Researcher: The target is an effector-associated domain-containing protein from Saprospirales: MHLFSAIRDLIERNQIDAALQSMRTLLDNSPLLQEAIHQSARWKDIQSQIRRGAVGHEDANVTKNQIRDGLLGLQEIEEQEQQPAIPGGNREDGCDVSDCGEDL

The starting nanobody, numbered sequentially along its chain, is: QVQLQESGGGLVQAGGSLRLSCAASERNFDRLSFGWFRQAPGREREFLAQISHNGGSPYYAESVKDRTTISRDNAKNTVYLEMNNLNADDTGIYFCAATYGGGSGRPSDYAYWGQGTQVTVSS

Predicted structure:
């Protein structure tokens, strides 16, 4: 999936603003859209606090890391939901059965 | 679309204990971090405890850390709050909150909220 790899690349390059924008587009018809909107709001808020000098370096970094972790989680959940089937025609055929736990 | 439902509230004697449950209707429960908050009448919502999705140590508010335990059971999609040595100041509505990724002690960290359960401590 082209969009998933693009979002992952943005997160890895710490381009979180762009990652959030792309994530909201990816999740437009997903029940996870509310969480992506929430993380966007948290990101805008922490960036505003940084510009105003209203937050210390450590606290700002904790919040940024929490948001990044949330983005990775959302991307992984949605990518798993859209994972292509192995020849045989269903979602249950793939590596999801052989390599993964059932703790999703 | 995470839905949270608290239970286990009610009337408790001073000096006693409470155990609250938060059931989550979410297939990806194991990717959620949870917080417990409470609100006394006329006061702001107060952070109590947080448990992260990735098995890190729980985090507690200083005012309650010596008598409070948060835990989770991924098999039952449930988070628990246990608090001992209750007093009148513990009376209030207790809320479960959740978000993907991490959250700390701010209510704004959490995207999803339960309706709350009333705890009343009598002397």
């Amino acid at each position: 999936m082209h969009l998933f790899s693009a979002i992952r690349d943005l997160i890895e390059r710490n381009q979180i603003d762009a990652a959030l924008q792309s994530m909201r587009t990816l999740l437009d018809n997903s029940p996870l859209l509310q969480e992506a909107i929430h993380q966007s709001a948290r990101w805008k808020d922490i960036q505003s606090q940084i510009r105003r000098g209203a937050v210390g370096h450590e606290d700002a970094n904790v919040t940024k890391n929490q948001i990044r972790d949330g983005l990775l989680g959302l991307q992984e959940i949605e990518e798993q939901e859209q994972q292509p089937a192995i020849p045989g025609g269903n979602r249950e055929d793939g590596c999801d059965v052989s390599d993964c736990g059932e703790d999703l | 679309q995470v839905q949270l439902q608290e239970s286990g509230g009610g009337l408790v004697q001073a000096g006693g204990s409470l155990r609250l449950s938060c059931a989550a209707s979410e297939r990806n429960f194991d990717r959620l971090s949870f917080g417990w908050f409470r609100q006394a009448p006329g006061r702001e919502r107060e952070f109590l405890a947080q448990i992260s999705h990735n098995g890190g140590s729980p985090y507690y508010a200083e005012s309650v850390k010596d008598r409070t335990t948060i835990s989770r059971d991924n098999a039952k999609n449930t988070v628990y709050l246990e608090m001992n040595n209750l007093n009148a100041d513990d009376t209030g509505i207790y809320f479960c909150a959740a978000t993907y990724g991490g959250g700390s002690g701010r209510p704004s960290d959490y995207a999803y909220w339960g309706q709350g359960t009333q705890v009343t401590v009598s002397s």

Modeller: Every structure and outcome here is computed, with nothing measured in a lab.

Researcher: The first mutant combines R27K, Y100N and Y112P. R27 in CDR1 forms a salt bridge with target E81. In CDR3, Y100 packs against target L32, E35, L74 and I77, its backbone hydrogen-bonding to E35 and Q39, while Y112 grazes Q34 and E35. Is affinity likely to rise or fall?

Modeller: Likely to fall sharply, and no reliable pose emerges. Asparagine may be too small and polar for that largely hydrophobic patch, but the three effects can't be separated.

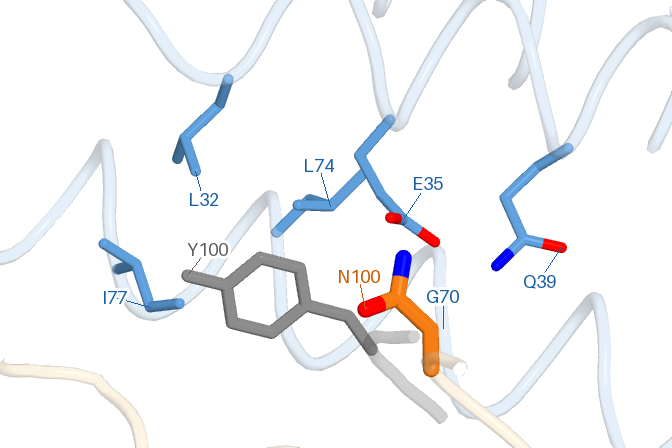
Y100N overlaid on the starting pose near target L32, E35, L74 and I77, with old side chains gray, new ones orange and target residues blue. Throughout, dashed lines are the polar contacts of just the one model drawn; the text goes by what most predictions agree on, which may be fewer bonds.

Researcher: Next are G102S, S108P and D109E, all in CDR3. G102's backbone hydrogen-bonds to target R42, and S108 brushes H38 and R42. D109 packs and forms a salt bridge with R42, its backbone bonding to H38. Do these weaken binding?

Modeller: Yes, greatly, in the prediction, leaving no trustworthy pose. Glutamate keeps the charge, so its extra length or a reshaped loop may be responsible.

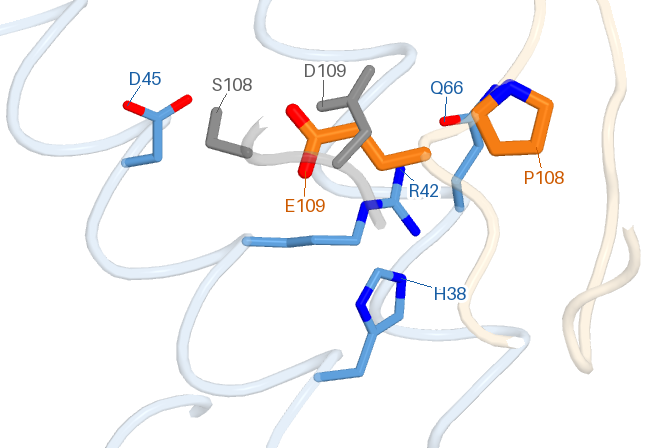
D109E and S108P near target H38 and R42.

Researcher: What is the effect of Y100P, G102L and D109N, at the hydrophobic patch and both contacts with target R42?

Modeller: Predicted affinity drops steeply, with no dependable placement. Proline lacks a backbone NH, leucine adds bulk and asparagine removes a charge; any could matter.

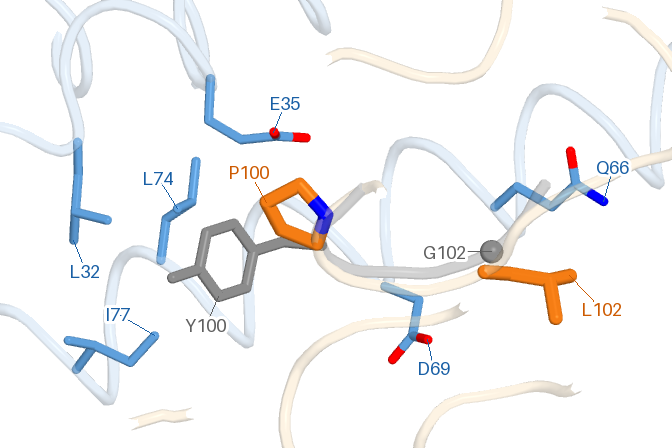
Y100P and G102L overlaid on the starting pose near target E35, Q66 and L74.

Researcher: N28 in CDR1 rests on target I77. Would N28H gain or lose affinity?

Modeller: Probably neither. Histidine keeps that contact, and binder R106 gains a salt bridge to target D45 without evident benefit. The starting sequence remains the working design.

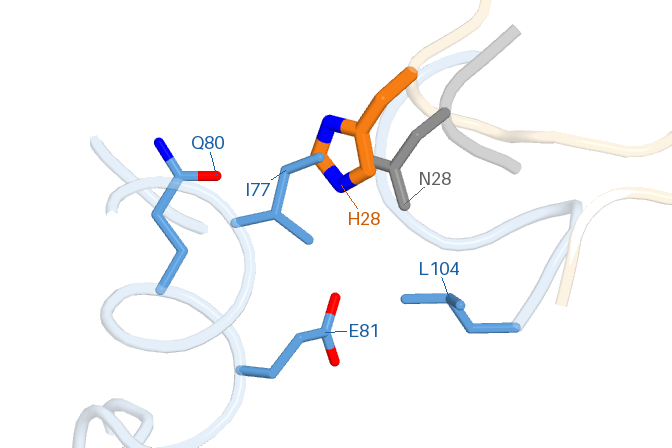
N28H near target I77, Q80 and E81.

Researcher: Take R31Y, Y100L and Y110F. R31 in CDR1 leans on target I77, Y100 covers the hydrophobic patch, and Y110 in CDR3 skims H38. Is binding weaker?

Modeller: Yes, it is predicted to weaken. Y31 packs against target E76 and I77 and hydrogen-bonds to Q80. L100 keeps the backbone bonds and reaches G70 but loses L32, while binder H53 loses its bond to target D69. Those losses may outweigh the gains.

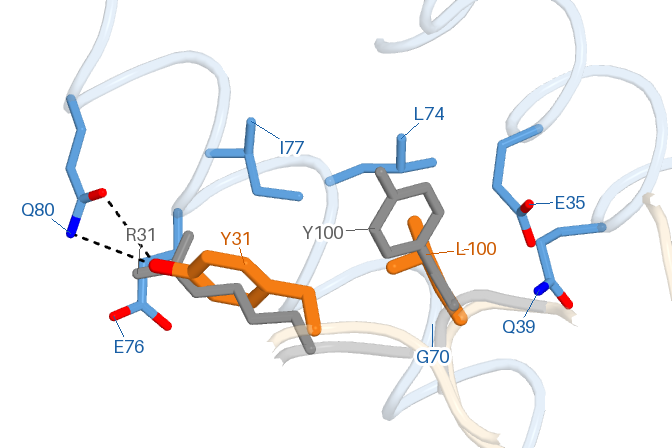
Y100L and R31Y near target L74, E76, I77 and Q80.

Researcher: How do G103L, D109L and Y112F affect affinity? G103 and Y112 lightly touch the target, at Q66 and Q34/E35, while D109 pairs with R42.

Modeller: Computed affinity falls heavily, without a credible pose. Leucine cannot form the salt bridge, a plausible but unisolated cause.

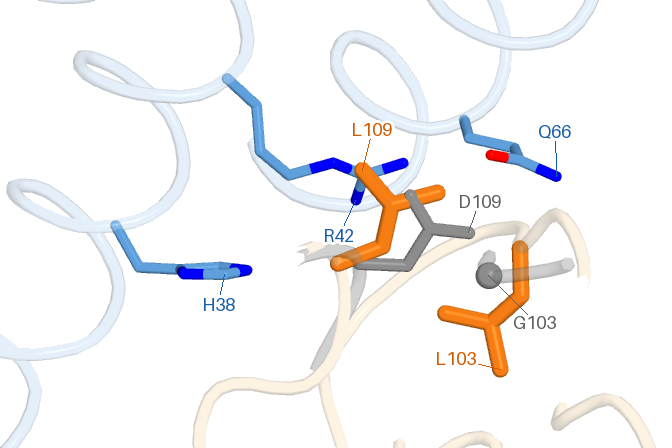
D109L and G103L overlaid on the starting pose near target H38, R42 and Q66.

Researcher: And Y112F alone, at that glancing contact with target Q34 and E35: gain or loss?

Modeller: Affinity probably holds. Phenylalanine packs against E35, so the hydroxyl seems dispensable, pointing to G103L or D109L in the previous mutant. The working design keeps tyrosine.

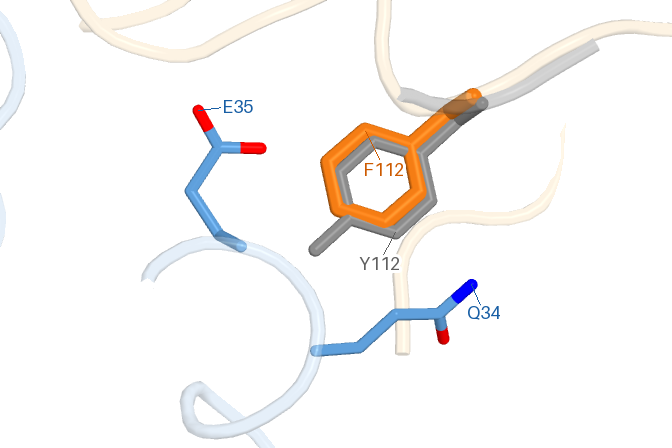
Y112F beside target Q34 and E35.

Researcher: Do G102R, A111F and Y112L weaken binding? G102 bonds to target R42, A111 in CDR3 sits against H38, and Y112 grazes Q34 and E35.

Modeller: Yes, severely, according to the model, which finds no convincing pose. Large side chains replacing two tiny ones could crowd the interface.

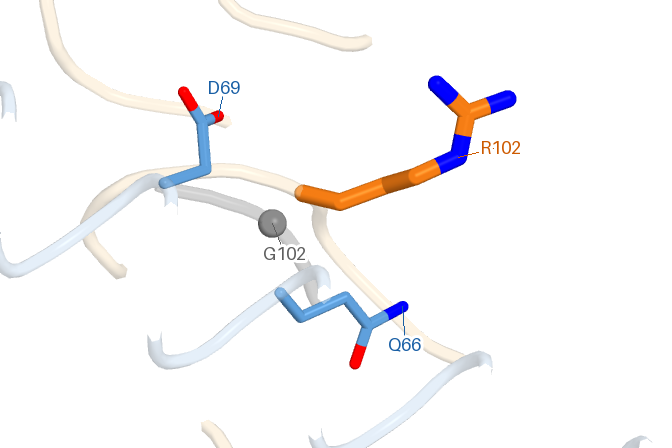
G102R overlaid on the starting pose near target Q66 and D69.

Researcher: What does G102S do by itself, where the backbone meets target R42?

Modeller: Expected affinity plunges, and the pose becomes uncertain. Even serine is enough, suggesting this position needs glycine's small size or backbone flexibility. That could also explain the earlier mutants that replaced G102.

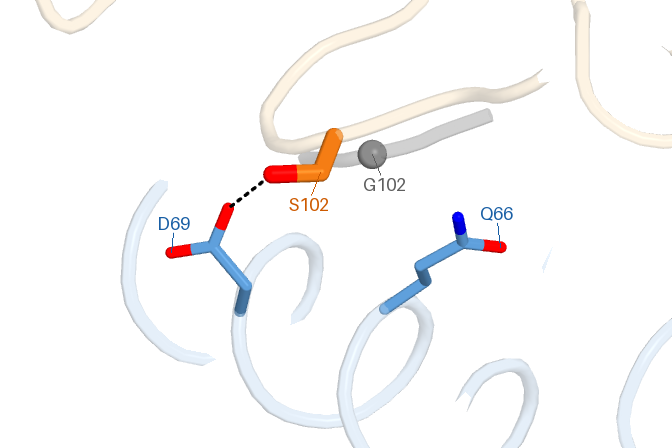
G102S near target Q66 and D69.

Researcher: Consider S104Y, R106T and A111N in CDR3. S104 hydrogen-bonds to target Q66, R106 brushes Q49, and A111 contacts H38. Does affinity rise or fall?

Modeller: It likely falls a long way. N111 adds a bond to target E35, but Y104 only skims Q66, T106 has no stable contact, and binder Y100 loses its backbone bond to E35. The loop may sit less snugly.

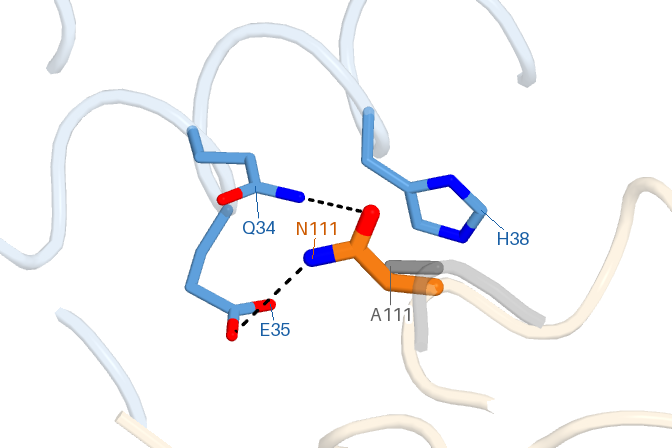
A111N near target Q34, E35 and H38.

Researcher: Do Y100W, Y110R and Y112P weaken binding? The first tyrosine covers the hydrophobic patch; the others lightly touch target H38 and Q34/E35.

Modeller: Yes, the predicted loss is large, with no reliable pose. Tryptophan might be oversized, or arginine and proline might distort the loop's base.

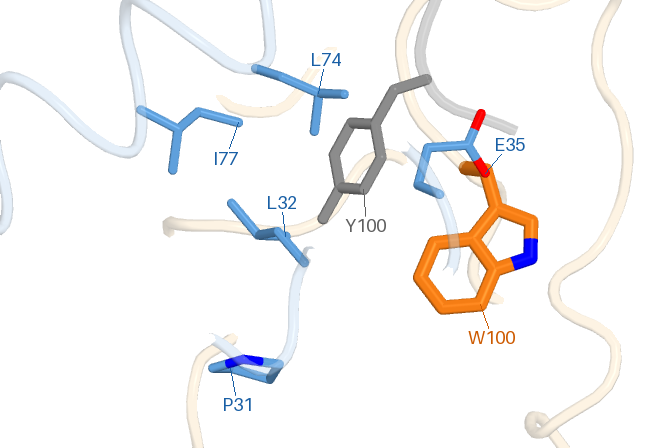
Y100W near target L32, E35, L74 and I77.

Researcher: How about N28H, R31Y and A111S? N28 and R31 both rest on target I77, and A111 on H38.

Modeller: Predicted affinity increases, and this becomes the working design. H28 adds a hydrogen bond to target E81. Y31 lies across G73, E76 and I77, bonding to E76 and Q80, and S111 bonds to E35 and H38. These side chains seem to add polar partners while preserving packing. N28H alone made no difference, and no single mutation can be credited.

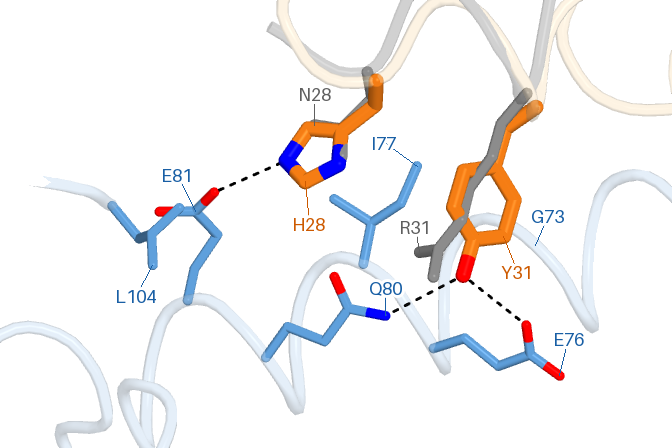
R31Y and N28H near target G73, E76, I77, Q80 and E81.

Researcher: N54 in CDR2 just reaches target D69. Would N54S gain or lose affinity?

Modeller: Likely neither. Serine makes no lasting contact, so asparagine probably contributes little. The mutation isn't kept.

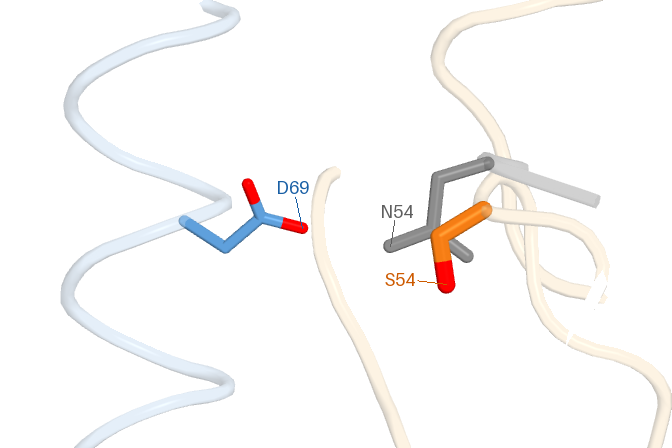
N54S near target D69.

Researcher: Do Y31L, N54K and S104L weaken binding? Y31 packs and bonds around target E76 and Q80, N54 brushes D69, and S104 bonds to Q66.

Modeller: Yes, markedly, as modelled. K54 gains a salt bridge to target D69, and binder H28 a bond to Q80. But neither leucine has a hydroxyl, and the hydrogen bonds from positions 31 and 104 disappear, which plausibly costs more.

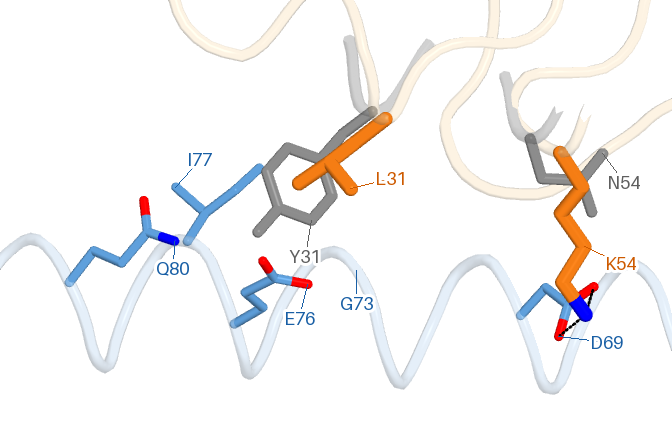
Y31L and N54K near target D69, E76, I77 and Q80.

Researcher: What is the effect of G102D, at the backbone bond to target R42?

Modeller: Computed affinity decreases sharply. The pose shifts, D102 holds no steady contact, and binder S104 loses its bond to target Q66. Despite the arginine's opposite charge, aspartate apparently fits poorly, consistent with a need for glycine.

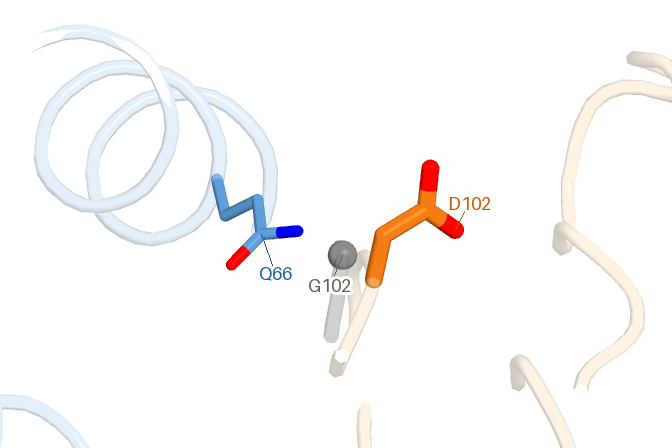
G102D near target Q66.

Researcher: H28 packs on target I77 and bonds to E81. Is H28W likely to gain or lose?

Modeller: Likely to lose affinity. Tryptophan keeps the bond and adds packing on Q80 and E81, yet binder Y100 and S104 lose their bonds to target E35 and Q66. The larger ring may nudge CDR3 out of place.

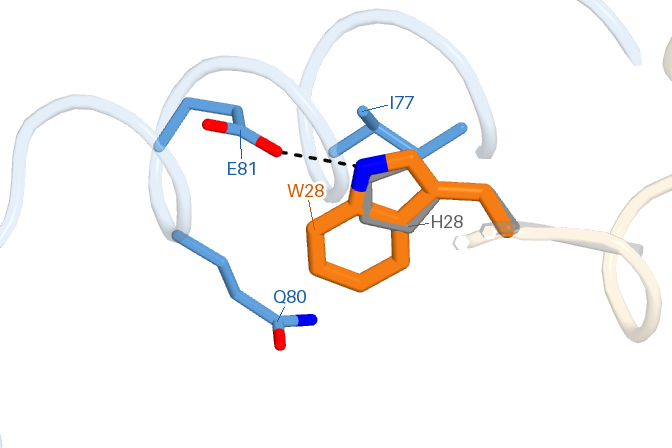
H28W near target I77, Q80 and E81.

Researcher: T99 in CDR3 hydrogen-bonds to target E35. Does T99V weaken binding?

Modeller: No, it is predicted to strengthen it, and joins the working design. Valine only grazes target E35, H38, Q39 and R42, while binder Y112 now packs on E35. The contacts don't fully explain this; perhaps the similarly shaped valine avoids the cost of stripping water from a hydroxyl.

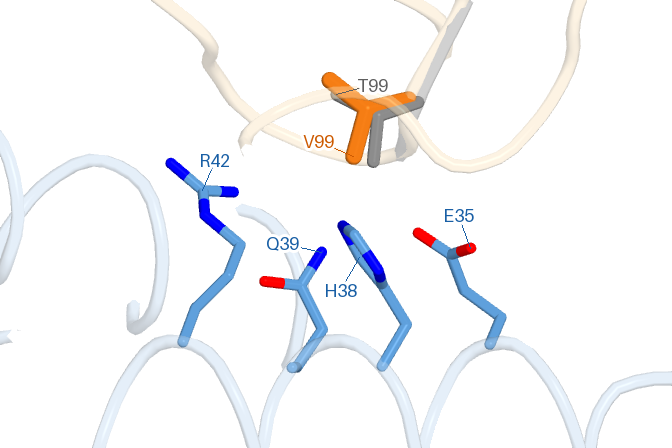
T99V near target E35, H38, Q39 and R42.

Researcher: How do Y100S, R106T and S111Y affect affinity? Y100 covers the hydrophobic patch, R106 now bonds to target T63 near the like-charged R42, and S111 bonds to E35 and H38.

Modeller: Predicted affinity decreases. S100 keeps the backbone bonds and adds one to target E35, but loses L32 and I77. T106 loses contact, and Y111 packs without hydrogen bonding. Binder H28 and H53 also lose their bonds to target E81 and D69, so the cost is probably shared.

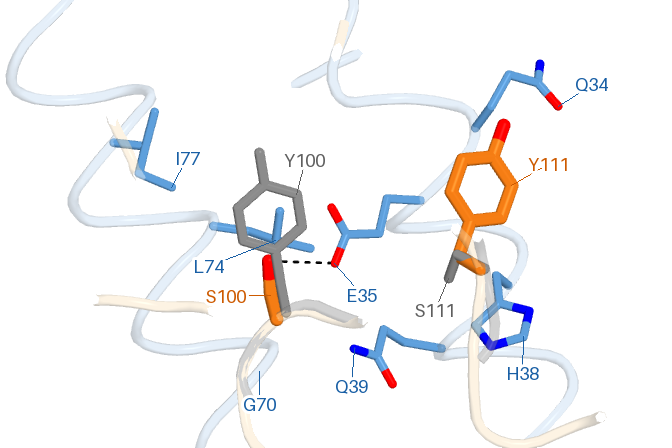
Y100S and S111Y near target E35, H38, L74 and I77.

Researcher: Which design is best overall?

Modeller: The one carrying N28H, R31Y, T99V and A111S, predicted to bind far better than the start, with a confidently modelled interface: QVQLQESGGGLVQAGGSLRLSCAASERHFDYLSFGWFRQAPGREREFLAQISHNGGSPYYAESVKDRTTISRDNAKNTVYLEMNNLNADDTGIYFCAAVYGGGSGRPSDYSYWGQGTQVTVSS

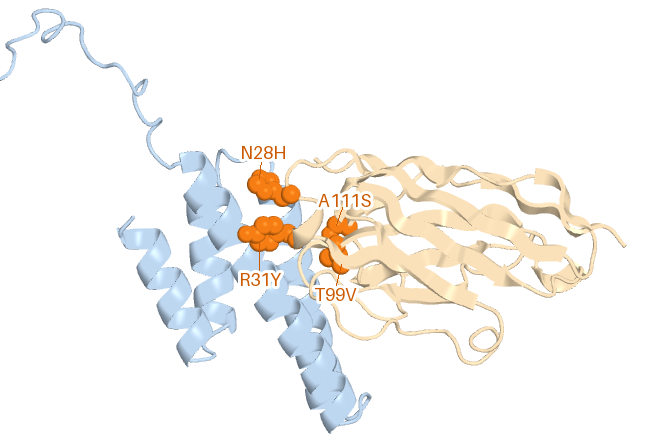
The final complex, with the target pale blue, the binder pale orange and changed side chains as orange spheres.

Researcher: What does this target want from a binder?

Modeller: The predictions favor a closely fitted CDR3: Y100 against target L32, L74 and I77, glycine at 102 beside R42 and Q66, S104 bonding to Q66, and D109 pairing with R42. Of these, only glycine's importance is isolated by single mutations. Valine is preferred to threonine at 99, and a small polar serine at 111 suits target E35 and H38.

In CDR1, they favor H28 and Y31, rings that pack on target I77 and hydrogen-bond to its polar neighbors, alongside R27 pairing with E81. H53 in CDR2 bonds to target D69. Positions 54 and 112 tolerate conservative changes. Avoid side chains at 102, tryptophan at 28, and extra contacts that come at the expense of CDR3's existing hydrogen bonds.